# Editing a nanobody against a Triparma rhodanese domain protein

The target is a rhodanese domain-containing protein from Triparma.

Target sequence: MSFQCPPNDAQQLLSSPGHVYLDVRTSSEFEAYHVPGSFNIPCFETGGGYGLEPVEEFVENVRETFGDPDMAPTFIVGCKIGQRSLAGMGRLRDVGYNAVNLDGGIDTWAAMGLPIEYVEAEGGNADDLFL

Starting nanobody, numbered sequentially along the chain: EVQLVESGGGQVETGGSLRLSCQASGSTSRINLMAWFRQRPGKEREFVATIWNNIDVTTYGSSVKGRFTISRDNAKSTVYLQMNSLKPEDTAVYYCYAKMRGSESWGQGTQVTVSS

Structure prediction before any mutation:
């Protein structure tokens, strides 16, 4: 059983109940463009302009947004080319989340013609449950 | 702070239906997700269903999937649990739950009793 998921399989899974695209790229990368309907929780971030460093709180941030593993959706974990998200997937699976890696990342997703959202959202957030 | 009030519990025969409601008040704009848990007699509290802020996604515990549906009415700040095809093992106190960043709230619970 592979924990790698090609983009066409990922698109099919994402149309099913209980699956979420989890974009683990930096906030800046996500804000420029992303897979429609995805959530951004970075597993690596810039550390003063010299490259990316692991976000120690990554699993905590996922838990704060999606709850404990037994109540959470299954994650399709994606980054630019599939390497950062493989590490992020591993960290999530280690604590019990269901997660698979998007093989080739958003670059392969885009190259296959799958949807991309280029968003400059003023005020930024999707609706709360009780706005 | 968020307060949660459940309603809709009661007694029903096997095969029947009930709809639970959970009305949230207070700082409700900060809620990331809402869920239902239940505590069956002699058992630990267990997960039933979750609904998230900002996505059209729900999840269910394996014992209720296909029979229960979680939904929301944002205008009323209310989350529902439609329970169909009820069984005696669904007898429990049902608790509403809300998670905000860094905190959580629980309702007082509502009793559901499914008779044979």
């Amino acid at each position: 059983m592979s924990f790698q998921c090609p983009p066409n399989d990922a698109q099919q899974l994402l149309s099913s109940p209980g699956h979420v695209y989890l974009d683990v790229r930096t906030s800046s990368e996500f804000e420029a463009y992303h897979v429609p309907g995805s959530f951004n929780i970075p597993c690596f971030e810039t550390g003063g302009g010299y490259g990316l460093e692991p976000v120690e709180e990554f699993v905590e941030n996922v838990r704060e947004t999606f709850g404990d593993p037994d109540m959470a959706p299954t994650f399709i974990v994606g980054c630019k080319i599939g390497q950062r998200s493989l590490a992020g997937m591993g960290r999530l699976r280690d604590v019990g989340y269901n997660a698979v890696n998007l093989d080739g990342g958003i670059d392969t997703w885009a190259a296959m013609g799958l949807p991309i959202e280029y968003v400059e959202a003023e005020g930024g957030n999707a609706d709360d449950l009780f706005l | 702070e968020v307060q949660l009030v459940e309603s809709g519990g009661g007694q029903v025969e096997t095969g029947g239906s009930l709809r639970l409601s959970c009305q949230a008040s207070g700082s409700t704009s900060r809620i990331n997700l809402m869920a239902w848990f239940r505590q069956r007699p002699g058992k630990e509290r267990e997960f039933v269903a979750t609904i998230w802020n900002n996505i059209d996604v729900t999840t269910y515990g394996s014992s209720v999937k296909g029979r229960f549906t979680i939904s929301r009415d944002n205008a009323k700040s209310t989350v529902y649990l439609q329970m169909n095809s009820l069984k005696p093992e669904d007898t429990a106190v049902y608790y509403c739950y809300a998670k905000m960043r860094g905190s959580e709230s629980w309702g007082q619970g509502t009793q559901v009793t499914v008779s044979s």

All structures and binding changes here are computed predictions, not lab measurements.

## The CDR2 tip and CDR3

What happens with N54I/M100L, one edit in the binder's CDR2 and one in CDR3? The pair ranks worse than the starting design. N54 lies against A126 in the target's C-terminal tail and hydrogen-bonds to the backbone of D127 and D128, while the binder's M100 only grazes target E64. The variant has no reliable placement, so its contacts cannot explain the drop.

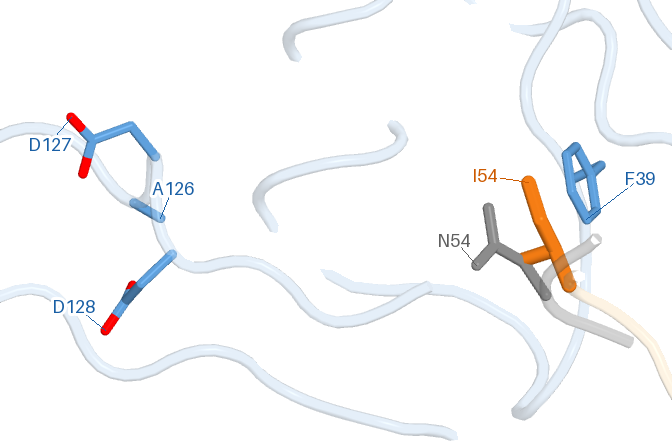
N54I near target F39 and A126 to D128, with the old side chain gray, the new one orange and target residues blue, as in every close-up. Each close-up shows one of several predicted models, with close polar atoms joined by dashes; the text counts only contacts that most of the models share.

And if the edits are N54I/K99L? Predicted affinity falls steeply. The binder's K99 forms a salt bridge with target E64, which leucine cannot make, and N54's polar side chain goes too. Losing both may be costly here, but the complex is too uncertain to tell.

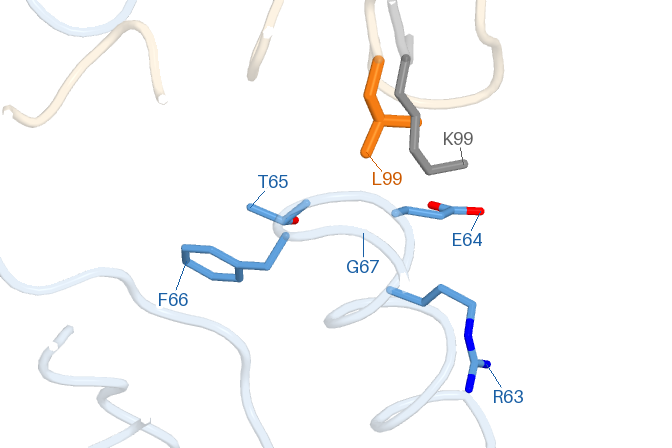
K99L beside target R63 to G67.

How does N54I/I55V fare, with both edits in CDR2? It ranks better and becomes the current lead. The binder's I54 leaves the tail and settles against target F39 and F66, while V55 keeps the contact I55 had with F39 and adds V20. Other tail contacts, from binder I31, M34 and N53, also disappear. Trading a polar grip on the tail for a hydrophobic patch seems to pay, although N54I has helped only in this pairing so far.

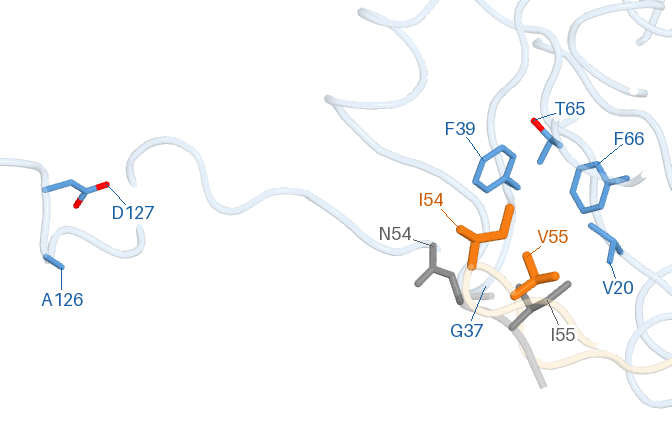
N54I/I55V with target V20, F39, F66, A126 and D127.

## The strands beside the loops

What does T59F/K99P do, at the end of CDR2 and in CDR3? It is computed to be strongly unfavorable. The binder's T59 hydrogen-bonds to the backbone of target M71 and rests on P73, and K99 pairs with target E64. Phenylalanine has no hydroxyl, and proline removes the charge while constraining the backbone. Either could matter, as no dependable pose emerges.

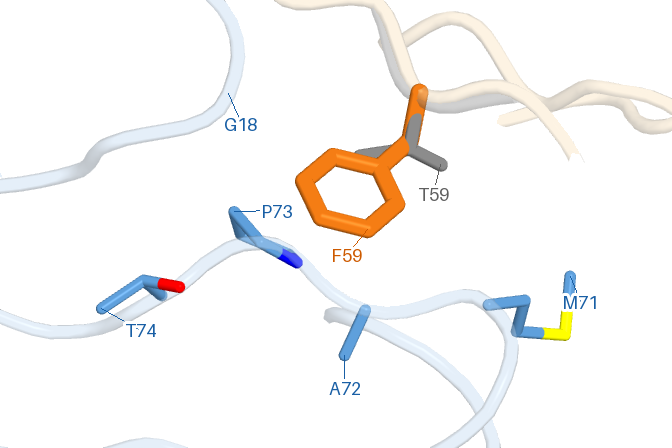
T59F near target M71 to T74, with the variant laid onto the earlier design's pose.

What about T58L/Y97F, also in CDR2 and CDR3? This step ranks far below the current lead. The binder's T58 merely brushes target G18, and Y97 leans on target M71. Both edits remove a hydroxyl, but the variant cannot be placed with confidence and the old contacts offer no clear explanation.

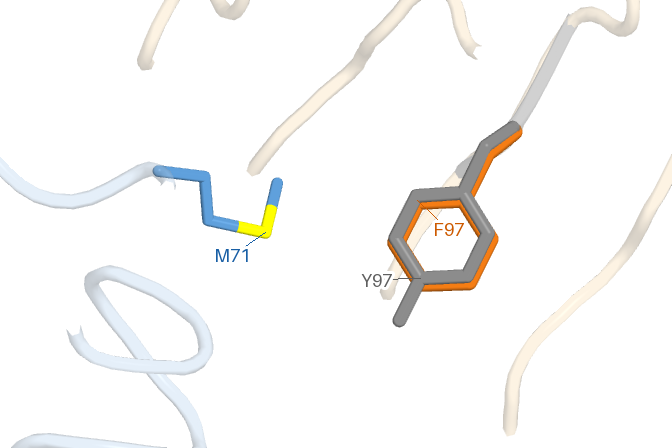
Y97F beside target M71, with the variant laid onto the earlier design's pose.

## Around binder positions 52 to 55

Where does L33F/W52L, in CDR1 and CDR2, take the design? Predicted affinity drops sharply. In the current lead, binder L33 touches target F66 and M71, while W52 covers F66, A72 and P73 and hydrogen-bonds to the T65 backbone. The variant docks differently, with F33 against target G82, Q83 and L86, and L52 against F44, Q83 and R84. Adding bulk at 33 while removing the ring at 52 probably spoils the fit around target F66.

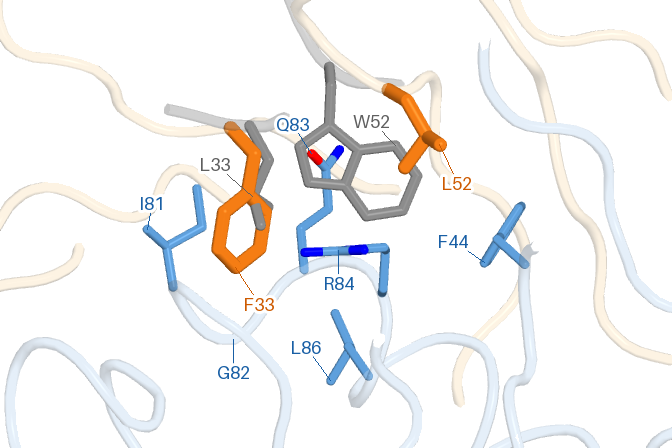
L33F/W52L among target F44, G82, Q83, R84 and L86, with the earlier binder laid onto the variant's pose.

What comes of the adjacent CDR2 edits W52Y/N53T? They are predicted to be beneficial, and both are carried forward. The binder's Y52 still contacts target F66 and P73, but hydrogen-bonds to the backbone of F66 instead of T65. Like tryptophan, tyrosine offers a flat ring with a hydrogen-bond donor, which suits a hydrophobic surface edged by backbone. Binder position 53 has no stable contact before or after, so Y52 is the likelier contributor, though it is not tested alone.

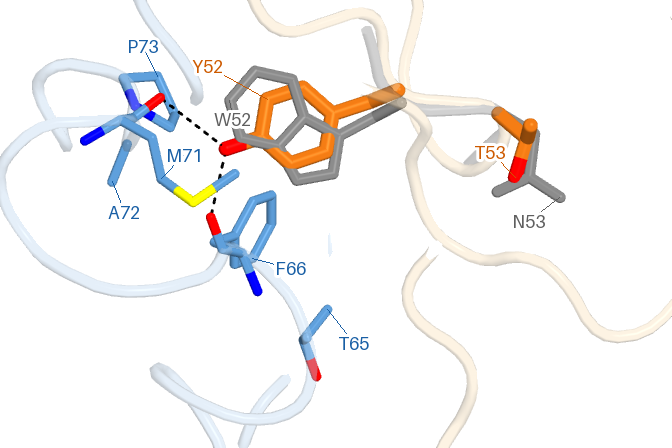
W52Y/N53T with target T65, F66 and M71 to P73.

How does the same loop respond to Y52T/I54F? It ranks much worse, with no trustworthy pose. Threonine is probably too short to replace the binder's Y52 across target F66 and P73. The binder's I54, which sits on target F39, T65 and F66, grows at the same time, so this step alone cannot separate the two effects.

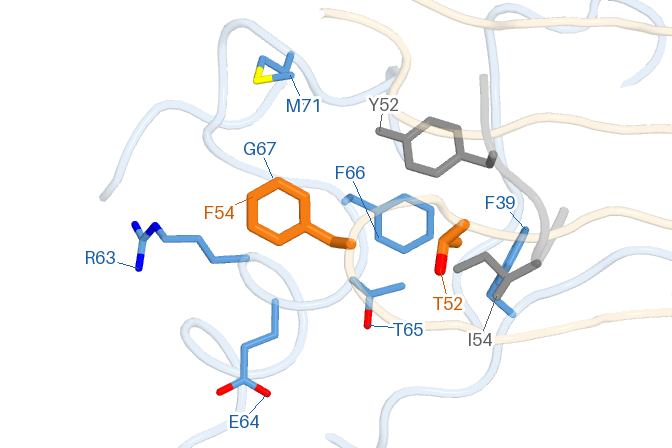
Y52T/I54F near target F39, T65, F66 and M71.

What if I54N/V55I restores the starting residues at the loop's tip? The change is predicted to be strongly deleterious. The binder's N54 finds no lasting partner where I54 touched target F39, T65 and F66. Binder position 55 shifts from target F39 to F66, and binder T50 loses its packing on target M71. A small polar amide seems poorly suited to this aromatic patch.

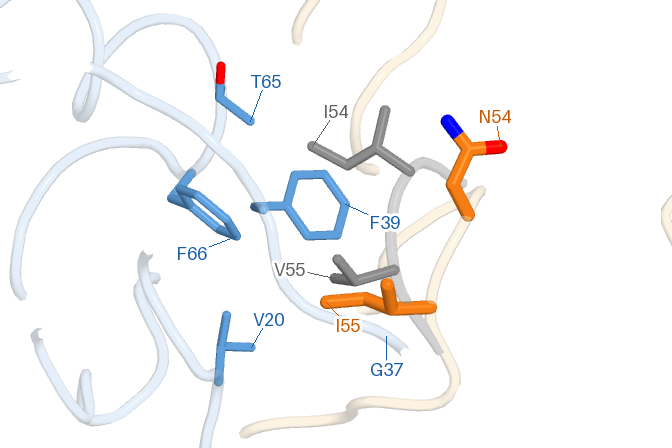
I54N/V55I beside target V20, F39, T65 and F66.

And I54F/V55I at the same two positions? It is predicted to be about neutral, so the current lead stays. The binder's F54 meets the same target F39, T65 and F66 as I54. Binder position 55 exchanges target F39 for V20, and binder V57 loses target G18. Since F54 and I55 are tolerated together, Y52T and I54N become the main suspects in the previous two steps.

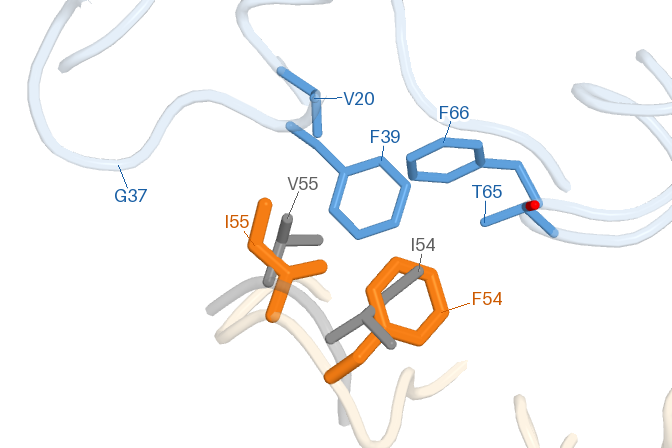
I54F/V55I with target V20, F39, T65 and F66.

## CDR3 and the target's helix around E64

What is the effect of L33A/K99L, in CDR1 and CDR3? Predicted affinity rises, and this becomes the current lead. The binder's A33 gives up L33's contact with target F66 and barely reaches M71, while position 99 moves from target E64 onto F66. Binder N32 gains a hydrogen bond to the target's T65 backbone, though binder F37 loses target M71 and binder G102 loses its bond to E64.

Alanine may open room for L99 to reach the target's ring. That would fit the poor showing of K99L earlier, when L33 was still present, although CDR2 also differed then.

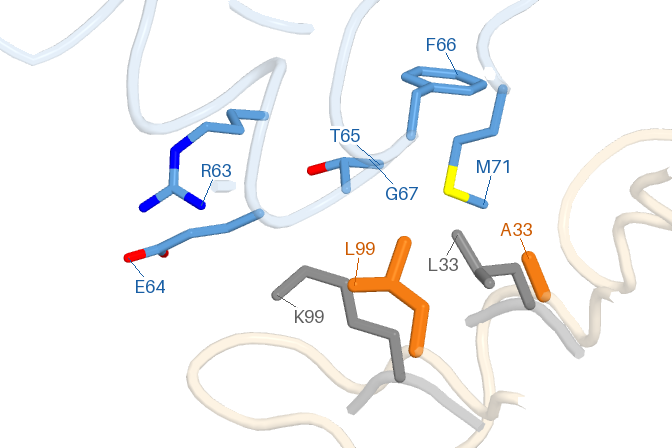
L33A/K99L near target E64 to G67 and M71.

How does T59I/L99I, in CDR2 and CDR3, compare? It ranks far worse. The binder's I59 touches target G18, A72 and P73 but cannot make T59's hydrogen bond to the M71 backbone. Binder I99 lies against target E64 instead of F66, and binder F37 replaces T50 in packing on target M71. The lost hydrogen bond and the lost F66 contact are both plausible costs.

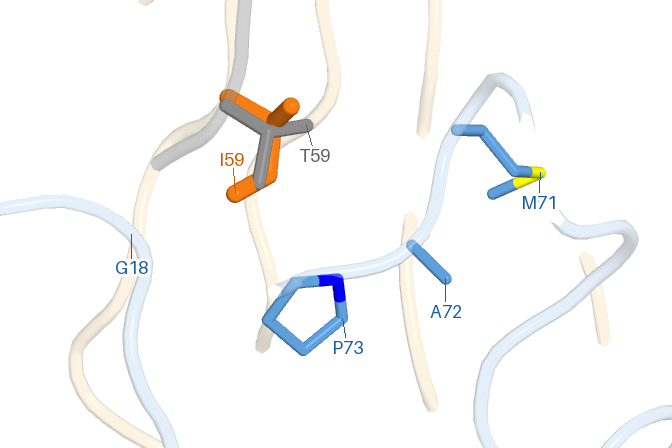
T59I among target G18, M71, A72 and P73.

What do the CDR3 edits L99Y/G102S bring? They are computed to be highly unfavorable. Tyrosine may be too large for the spot where binder L99 meets target F66. The binder's G102 hardly contacts target E64, but serine could restrict the loop's shape. With the pose unresolved, both ideas remain guesses.

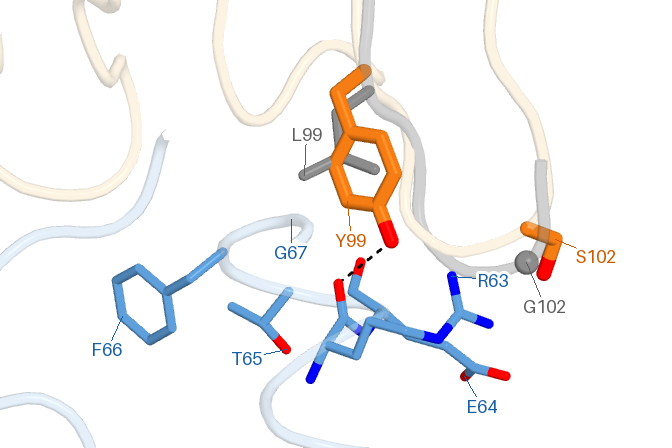
L99Y/G102S beside target R63 to G67.

What about I54F/L99K, which returns lysine to CDR3? It ranks worse than the current lead. The binder's F54 keeps I54's contacts with target F39, T65 and F66, while K99 leaves F66 and forms a salt bridge with E64. Binder G102 bonds to target E64 again, and binder N32 switches from the target's T65 backbone to that of E64. Because F54 was tolerated before, the inference is that, alongside A33, covering F66 is worth more than this salt bridge.

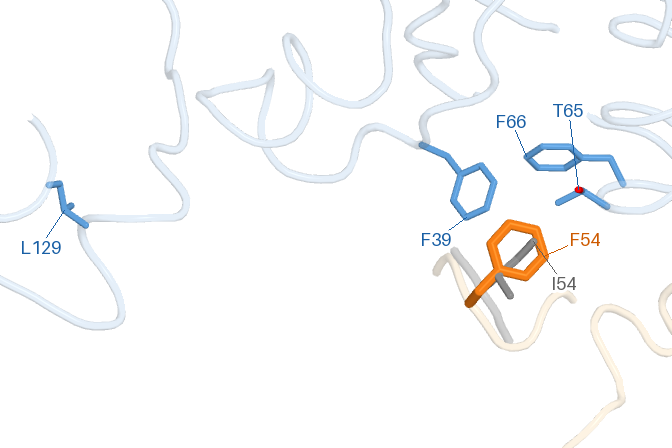
I54F with target F39, T65, F66 and L129.

How does T59I/L99V turn out? Predicted affinity falls a long way. The binder's I59 again contacts target G18, A72 and P73 without the M71 hydrogen bond, and the shorter V99 touches target G67 and M71 instead of F66. Binder N32 moves its hydrogen bond from target T65 to E64. Every edit at binder position 59 has come with one at 99, so their costs cannot be separated.

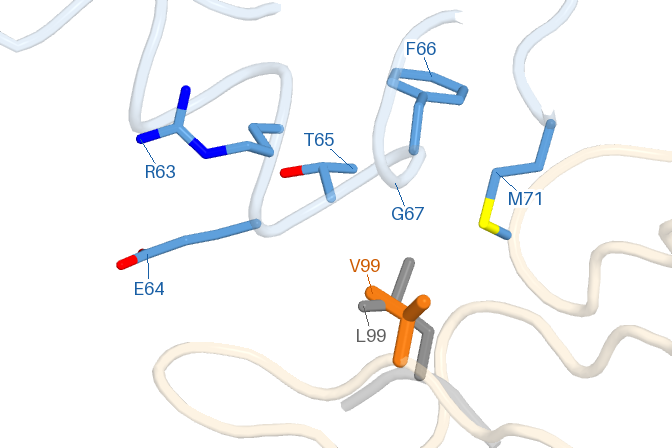
L99V near target E64 to G67 and M71.

And L99F/R101I, both in CDR3? This pair is predicted to be markedly deleterious. The binder's F99 lies along target E64, T65 and G67 and misses F66. Binder R101 hydrogen-bonds to target N61 and forms a salt bridge with E64, whereas I101 merely rests against E64. A hydrocarbon beside that acid seems a poor exchange, though either edit may contribute.

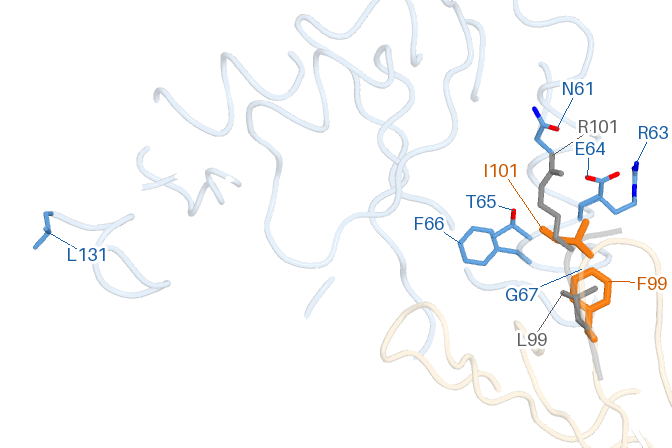
L99F/R101I with target N61 and R63 to G67.

## The whole interface

The best design carries L33A/W52Y/N53T/N54I/I55V/K99L. It ranks far better than the start, and its interface is predicted with confidence.

Final sequence: EVQLVESGGGQVETGGSLRLSCQASGSTSRINAMAWFRQRPGKEREFVATIYTIVDVTTYGSSVKGRFTISRDNAKSTVYLQMNSLKPEDTAVYYCYALMRGSESWGQGTQVTVSS

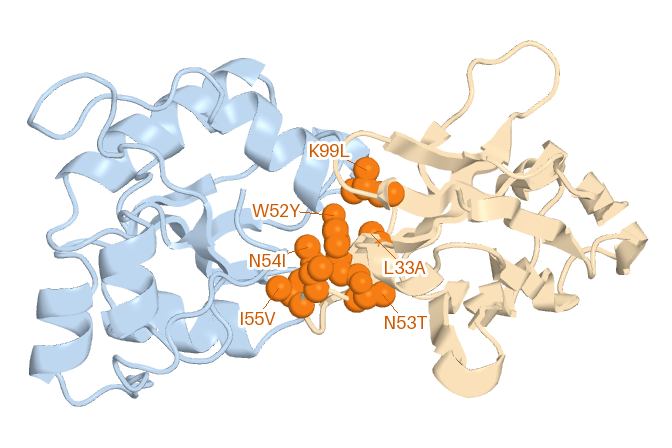
The final complex, with the target pale blue, the binder pale orange and side chains that differ from the start as orange spheres.

The predictions favor a binder that surrounds target F66 and covers the nearby V20, F39, M71 and P73, rather than holding the tail. In CDR2, that means an aromatic hydrogen-bond donor at 52, preferably tyrosine, isoleucine or phenylalanine at 54, and small aliphatic residues at 55 and 57. Leucine at binder position 99, paired with alanine at 33, is the only residue tried there that is seen to reach target F66.

Polar contacts frame this patch. Binder T50 and T59 hydrogen-bond to the target's M71 backbone, with binder F47 and Y97 packed against the same residue. Binder N32 bonds to the target's T65 backbone, and binder R101 engages target N61 and E64.

Although every edit is tested in a pair, the predictions argue against a nonaromatic residue at binder position 52, asparagine at 54 once the loop faces target F39, and replacing T59, L99 or R101. They favor hydrophobic side chains over the target's aromatic patch, with polar groups kept where backbone or charge can meet them.